# Mutating a nanobody against ribosomal protein bS20

Our target is small ribosomal subunit protein bS20, from Bacteria candidate phyla.

Target sequence: MPITSSAKKRIRRDSRRRILNARVRTALKQVLKTAQRNPSADKLKAAQKALDKAARSRLIHPNRAARLKSQLAKKGKLAPKGA

Starting nanobody, numbered sequentially along the chain: EVQLVESGGGLVQAGGSLRLSCAASGFDSDFKLNTWYRQAPGKEREWVAAILVGVLTNYADSVKGRFTISRDNSKNTVYLQMNSLKPEDTAVYYCNVIVLVTGRGGKDYWGQGTQVTVSS

Co-folded model of the target and the binder:
Amino acid sequence: MPITSSAKKRIRRDSRRRILNARVRTALKQVLKTAQRNPSADKLKAAQKALDKAARSRLIHPNRAARLKSQLAKKGKLAPKGA
Amino acid sequence: EVQLVESGGGLVQAGGSLRLSCAASGFDSDFKLNTWYRQAPGKEREWVAAILVGVLTNYADSVKGRFTISRDNSKNTVYLQMNSLKPEDTAVYYCNVIVLVTGRGGKDYWGQGTQVTVSS
Repeated sequence: MPITSSAKKRIRRDSRRRILNARVRTALKQVLKTAQRNPSADKLKAAQKALDKAARSRLIHPNRAARLKSQLAKKGKLAPKGA
Repeated sequence: EVQLVESGGGLVQAGGSLRLSCAASGFDSDFKLNTWYRQAPGKEREWVAAILVGVLTNYADSVKGRFTISRDNSKNTVYLQMNSLKPEDTAVYYCNVIVLVTGRGGKDYWGQGTQVTVSS
């Protein structure tokens, strides 16, 4: 079946969305690694909120967001508060 | 409707400093990934620095310790403070913003670029 003009438009939009989502996932992964290595209360709070929004936007699966938040919480317990 | 305007580029001697600005208007999202890229003549566009939700930063190894990305939430402006500039930092610098839309994932926006030239 030939692809209609409306279907071609949708396919191009979905492909761009997948590329952008991959870029955001990569950036999120990188900044989370940085927050885990040099934790602070502000960084960990920001990372938790970013993971919640990523799950709500369907960028990552909620189960993955929950695992990543748990990993951050473990690192946060070892970091000096406010120091 | 959404516009990104870069400014602050120019000509500077090696060892000097510049601060780039990326002013944003028309955004309605509280999840923003702000990224600076650069492209030198004849080279591929290179990722430089990112700030997620105005707090979480990361840098390319080539600029770590020399460049600082920050955000002024009151002005919807992202900055790139560039210190100890080298001739190899010469490039057009681009501001990129990705926002997350509930149920839809990411949407991005690009500025037109600002030229930075570092003379030896």

Every structure and binding effect we discuss is computed by a model rather than measured.

## Lys107→Val

We begin in the nanobody's CDR3 with Lys107→Val, which is predicted to be harmless. The lysine only grazes the target's Leu20, and the valine does the same. We have traded a long, positive side chain for a short, hydrophobic one, apparently in a place where the target hardly notices. The starting design remains the running best.

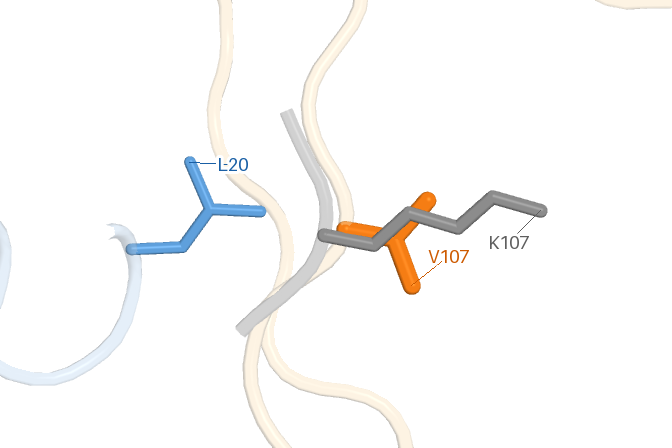
Lys107→Val beside target Leu20, with the old side chain in gray, the new one in orange and the target residue in blue. Each close-up shows one of several predicted models, with close polar atoms joined by dashes; the text counts only contacts that most of the models share.

## Asp108→Trp

One residue along, Asp108→Trp is predicted to diminish binding. The aspartate does two jobs: it rests against target Leu20 and forms a salt bridge with target Arg23. Tryptophan lies against both residues, but it has no negative charge to offer the arginine. The likely lesson is that a broad ring does not repay the loss of that charge pair, so we keep the aspartate.

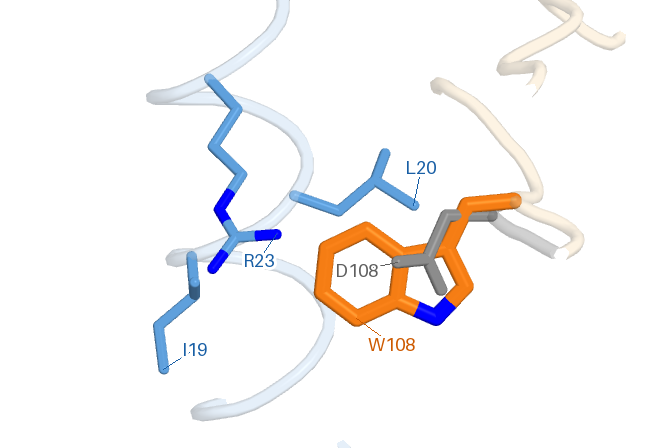
Asp108→Trp with target Ile19, Leu20 and Arg23.

## Leu52→Asn and Leu100→Arg

Now take Leu52→Asn in CDR2 together with Leu100→Arg in CDR3. This mutant ranks far worse. In the running best, Leu52 sits against target Val31 and Ala50, while Leu100 meets target Ala54, Ser57 and Leu59. The mutant cannot be placed reliably on the target, so we must reason from those old contacts. Putting polar or charged groups against largely nonpolar surfaces is plausibly costly, though we cannot say which mutation matters more.

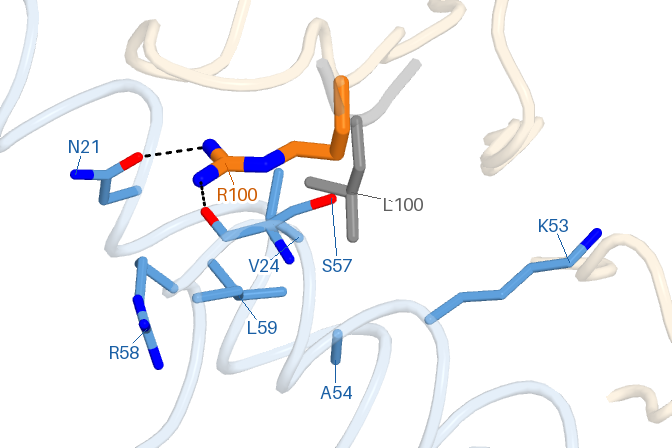
Leu100→Arg among target residues including Lys53, Ala54, Ser57 and Leu59.

## Gly106→Ile and Asp108→Phe

Within CDR3, combining Gly106→Ile with Asp108→Phe is expected to hurt badly. The glycine's backbone normally makes a hydrogen bond to target Asn21, and the aspartate pairs with target Arg23. With both replaced, the model finds no convincing arrangement of the complex. A branched isoleucine may restrict the shape of the loop, and phenylalanine cannot form a salt bridge, but this mutant alone does not separate the two effects.

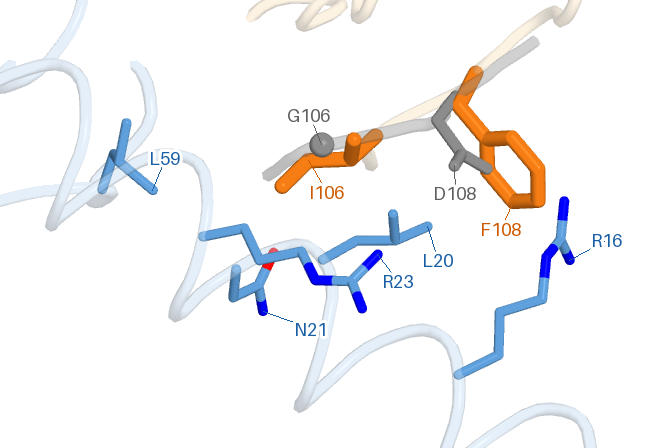
Gly106→Ile and Asp108→Phe near target Leu20, Asn21 and Arg23.

## Val101→Asn

Val101→Asn, also in CDR3, ranks about the same as the running best. Either side chain just brushes target Ser57. Elsewhere, the nanobody's Leu33 picks up target Val24, its Leu100 lets go of target Ala54, and its Thr102 loses a hydrogen bond to target Lys53. These changes may offset one another, or each may be worth little. We stay with valine.

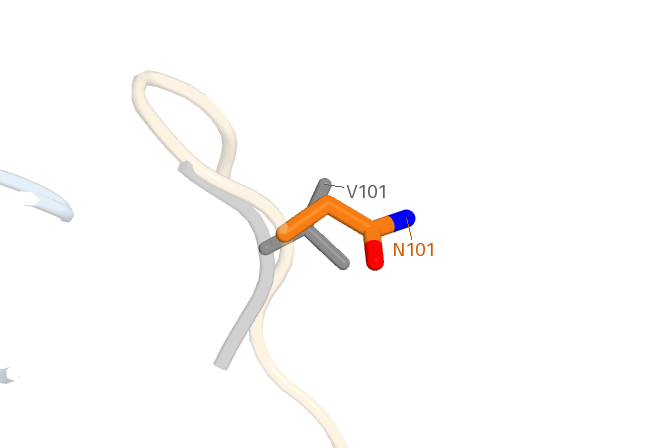
Val101→Asn, with no target residue near enough to be drawn.

## Asn96→Gln and Ile98→Trp

Near the start of CDR3, the pair Asn96→Gln and Ile98→Trp is predicted to diminish binding sharply. Asn96 normally hydrogen-bonds to target Arg23, and Ile98 leans on target Val24. Both replacements are bigger, glutamine by a methylene and tryptophan by much more. Crowding against this target helix is a reasonable guess, but we have no trustworthy structure of the mutant and no way to divide the blame.

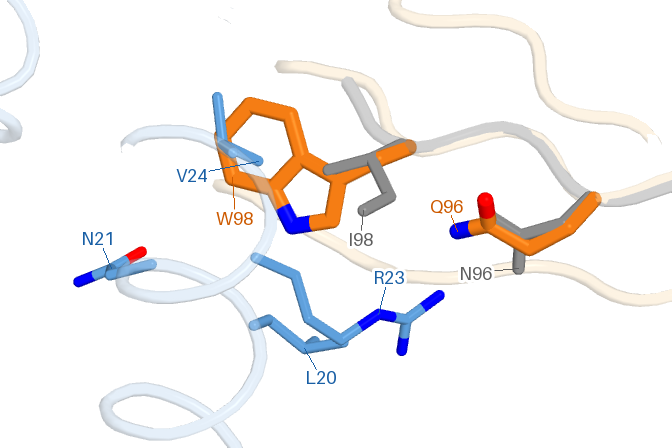
Asn96→Gln and Ile98→Trp laid onto the earlier design's pose, with target Leu20, Asn21, Arg23 and Val24.

## Asp108→Phe

On its own, Asp108→Phe is predicted to be harmful. Where the ring ends up is uncertain, but it cannot reproduce the aspartate's salt bridge to target Arg23. Tryptophan also ranks worse here, which supports the idea that the charge matters. Notice, too, that this penalty is smaller than when Gly106→Ile comes along, suggesting that the isoleucine adds a cost of its own in that pair.

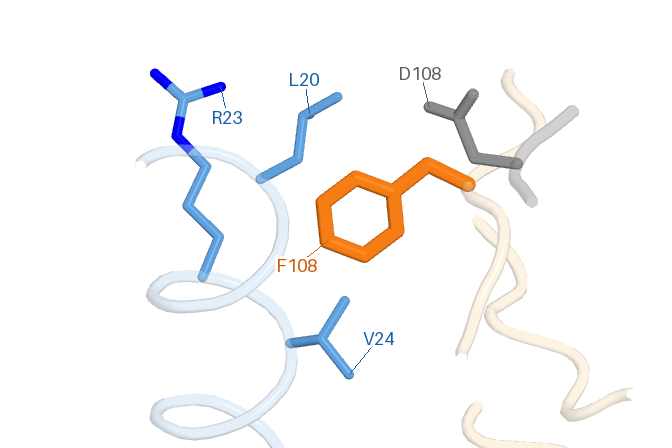
Asp108→Phe with target Leu20, Arg23 and Val24.

## Ile98→Met and Asp108→Tyr

The mutant carrying Ile98→Met and Asp108→Tyr ranks far worse, and its position on the target is unresolved. Once again an aromatic ring replaces the acid that pairs with target Arg23. At the same time, a longer, more flexible side chain replaces the isoleucine next to target Val24. The missing charge probably contributes, but neither mutation is tested alone, so their shares are unknown.

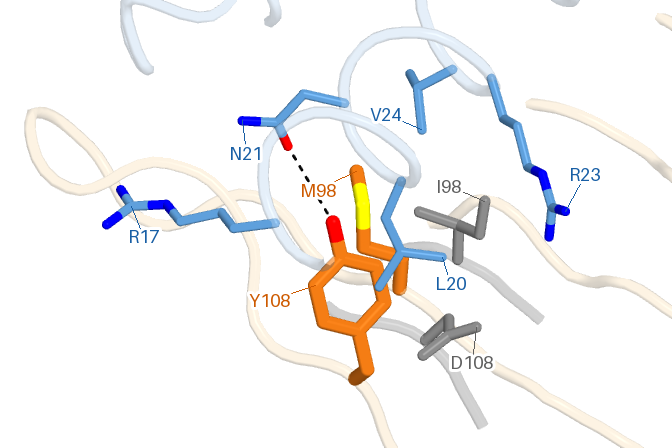
Ile98→Met and Asp108→Tyr near target Leu20, Arg23 and Val24.

## Val101→Tyr

Val101→Tyr leaves predicted binding essentially unchanged. For all its extra size, tyrosine makes only the same glancing contact with target Ser57 as valine. Since a small hydrophobic group, an amide and an aromatic ring all fare alike, this CDR3 side chain seems to contribute little to the interface. The running best stays as it is.

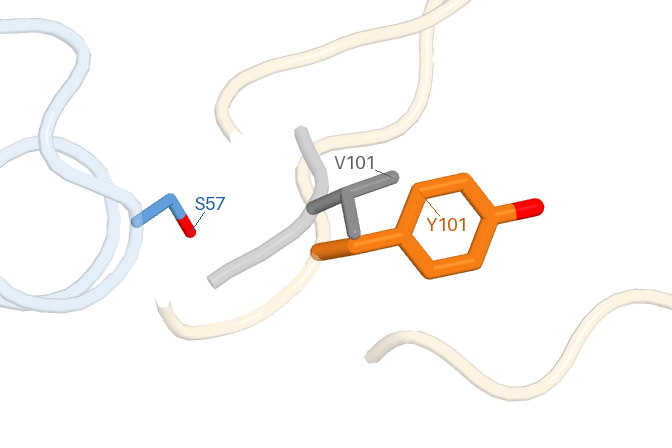
Val101→Tyr beside target Ser57.

## Thr102→Phe

Next door, Thr102→Phe is expected neither to help nor to hurt. Threonine's hydrogen bond to target Lys53 disappears, and the new ring settles against target Arg56. Meanwhile, nanobody Leu33 gains contact with target Val24, and nanobody Leu100 loses target Ala54. This could be an even trade, or an exchange of contacts that matter little. We do not carry it forward.

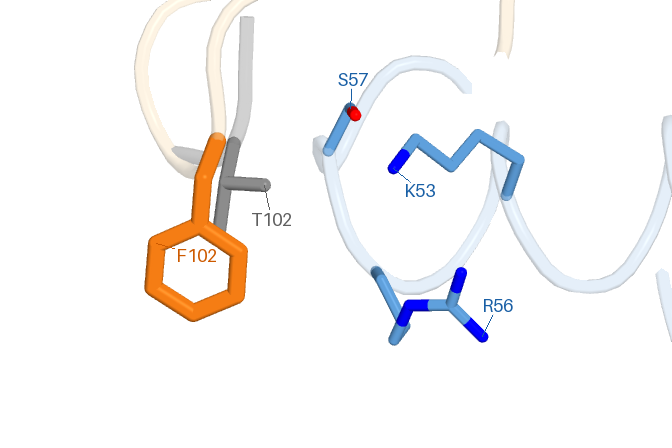
Thr102→Phe with target Lys53, Arg56 and Ser57.

## Thr102→Asn

At the same position, Thr102→Asn is predicted to be harmless. Asparagine also gives up the bond to target Lys53, and it only skims target Arg56 and Ser57. Nanobody Leu33 again reaches target Val24, while nanobody Asp108 adds a salt bridge to target Arg16. Taken together, the two replacements suggest that threonine's hydrogen bond is dispensable. With nothing gained overall, though, threonine stays.

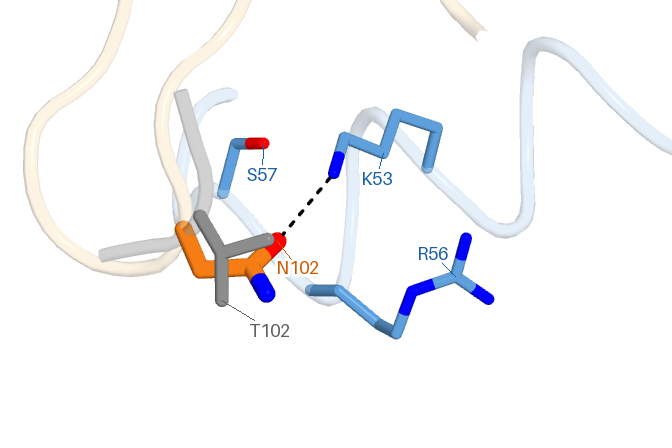
Thr102→Asn with target Lys53, Arg56 and Ser57.

## Leu33→Arg

Over in CDR1, Leu33→Arg is predicted to be very harmful. The leucine covers target Ala27, a small nonpolar residue on a helix, and with arginine the model no longer settles on a binding arrangement. An alanine offers nothing to compensate a buried charge, and this target is already rich in arginine and lysine. Because the mutation comes alone, we can pin the loss on this position, although size and charge could both be responsible.

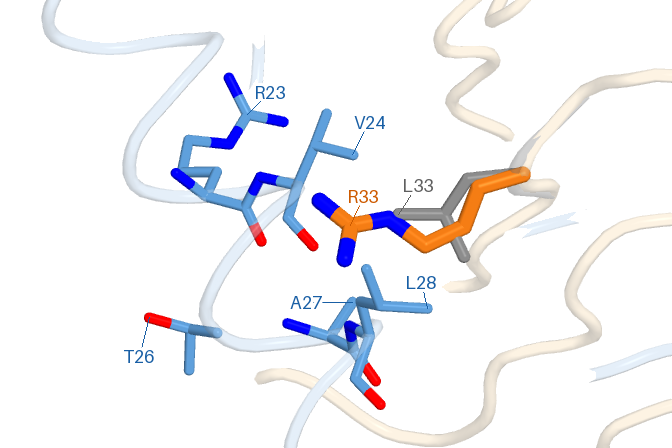
Leu33→Arg laid onto the earlier design's pose, near target Arg23, Val24, Ala27 and Leu28.

## Gly105→Arg

Back in CDR3, Gly105→Arg ranks worse. The glycine makes a main-chain hydrogen bond with the backbone of target Ser57. In the mutant that bond is gone, and the new arginine lies close to target Arg13, positive against positive.

Nanobody Asn58 gains a hydrogen bond to target Gln30, while nanobody Leu100 and Thr102 lose target Ala54 and Lys53, respectively. Those same losses are tolerated with Val101→Asn, so the missing backbone bond and the charge repulsion are the likelier causes.

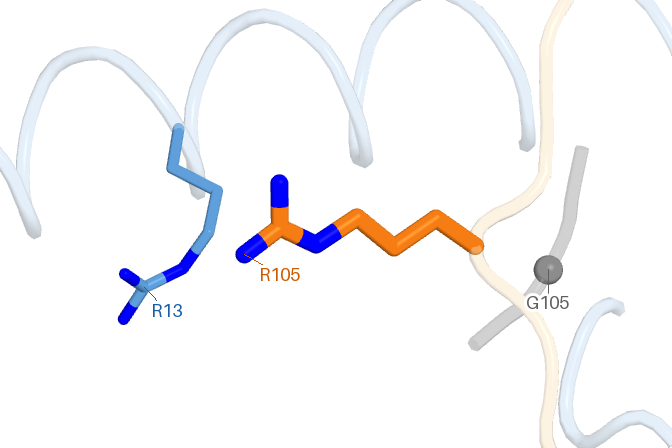
Gly105→Arg near target Arg13, with the old binder laid onto the new pose.

## Gly106→Arg

Gly106→Arg is expected to hurt. Locally, it looks attractive: where glycine offers a backbone hydrogen bond to target Asn21, arginine bonds to Asn21, lies along target Leu20 and Leu59, and bonds to the Leu59 backbone.

But the whole nanobody shifts. Its Leu33 gains target Val24, and its Val53 and Leu56 gain target Ala50. In exchange, its Phe31 loses target Ala50, its Leu56 loses target Lys43, and its Leu100 loses target Ala54. These contacts do not clearly explain the result. Perhaps the loop needs glycine's flexibility, which would also fit what we infer for isoleucine here. The running best is still the starting design.

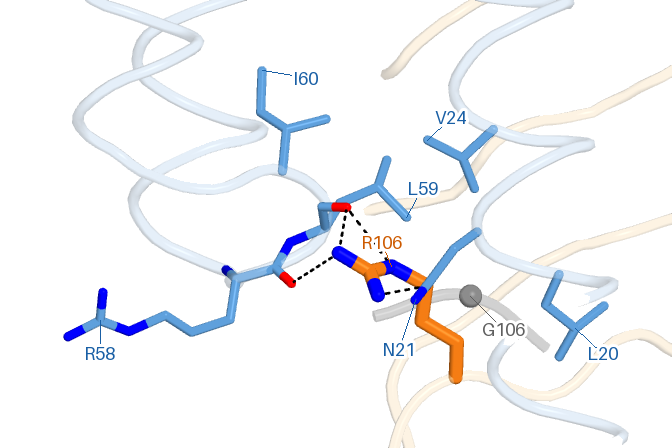
Gly106→Arg among target residues including Leu20, Asn21 and Leu59.

## Ile98→Val

Ile98→Val is predicted to boost binding, and this mutant becomes the running best. Valine is one carbon smaller than isoleucine, and both rest on target Val24, so the contacts alone do not account for the gain. A more compact side chain may let CDR3 sit more comfortably against the helix. That reading fits the poor rankings with tryptophan and methionine here, although each of those comes with a second mutation.

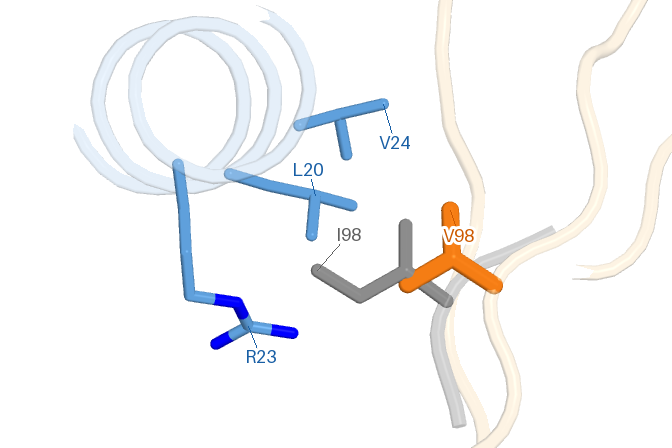
Ile98→Val with target Leu20, Arg23 and Val24.

## Lys32→Phe and Leu52→Ile

Keeping Val98, we add Lys32→Phe in CDR1 and Leu52→Ile in CDR2. Together they are predicted to boost binding greatly, and both enter the running best.

Lys32 has no consistent partner on the target. Phe32, by contrast, nestles against target Val24, Ala50 and Lys53, the very patch that the nanobody's Phe31 has occupied until now. Phe31 gives up Val24 and Ala50, and nanobody Asp30 loses a salt bridge to target Lys53. So one ring takes over from its neighbour, and a positive charge is removed from a loop facing a basic protein.

In CDR2, Leu52 touches target Val31 and Ala50, whereas Ile52 meets target Ala27, Leu28 and Val31, and nanobody Val53 picks up Ala50. A closer hydrophobic fit across the two target helices plausibly outweighs the lost salt bridge. The credit belongs to the pair, since we never see either mutation alone.

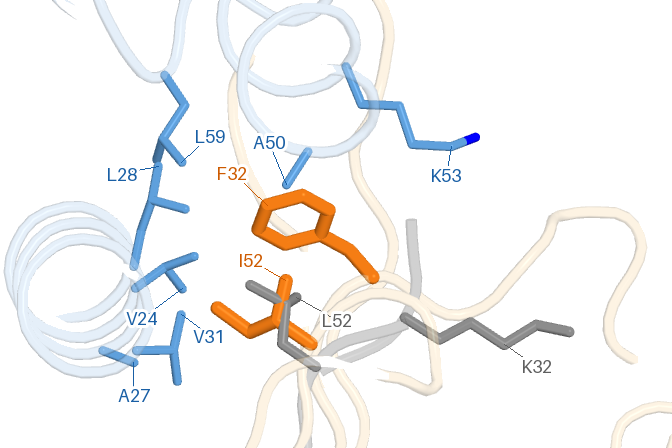
Lys32→Phe and Leu52→Ile with target Val24, Ala27, Leu28, Val31, Ala50 and Lys53.

## Thr57→Ser

On that background, Thr57→Ser in CDR2 ranks level with the running best. Both side chains make only light contact with target Val31 and Thr34. Serine keeps the hydroxyl and drops a methyl group that seems to do little, so we leave threonine in place.

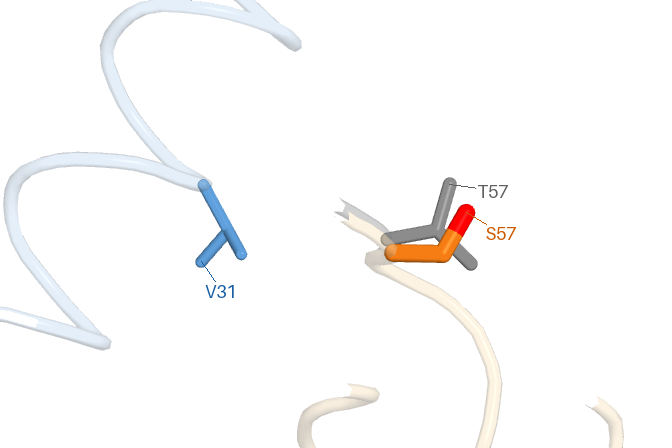
Thr57→Ser beside target Val31.

## The resulting design

The best design overall carries Lys32→Phe, Leu52→Ile and Ile98→Val. It ranks far better than the starting nanobody, and its interface is predicted with confidence.

Final sequence: EVQLVESGGGLVQAGGSLRLSCAASGFDSDFFLNTWYRQAPGKEREWVAAIIVGVLTNYADSVKGRFTISRDNSKNTVYLQMNSLKPEDTAVYYCNVVVLVTGRGGKDYWGQGTQVTVSS

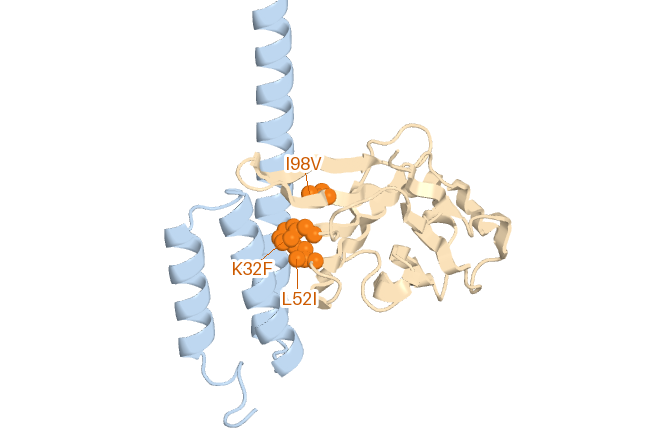
The final complex, with the target in pale blue, the nanobody in pale orange, and the side chains from Lys32→Phe, Leu52→Ile and Ile98→Val as orange spheres.

## What this target wants from a binder

The predictions favor a well-fitted hydrophobic surface over the target's Val24, Ala27, Leu28, Val31, Ala46, Ala47 and Ala50. Our nanobody supplies it with aromatic Phe32 and aliphatic Leu33, Ile52, Val53, Val55 and Leu56. At its position 98, compact valine is preferred to isoleucine, and its Leu100 extends the contact to target Lys53 and Ser57.

Around that surface, they favor an acid at nanobody position 108 to pair with target Arg23, and glycines at 105 and 106, whose backbones bond to target Ser57 and Asn21. In the final model, the backbones of nanobody Gly103 and Arg104 also hold target Ser57, and nanobody Asn58 bonds to target Thr34, though no mutation tests these positions. Nanobody positions 57, 101, 102 and 107 tolerate the replacements tried, without gain.

What the predictions disfavor is arginine at nanobody positions 33, 105 or 106, and an aromatic ring in place of Asp108. With less certainty, because the mutations come in pairs, they also argue against polar or charged residues at 52 and 100 and extra bulk at 96 and 98.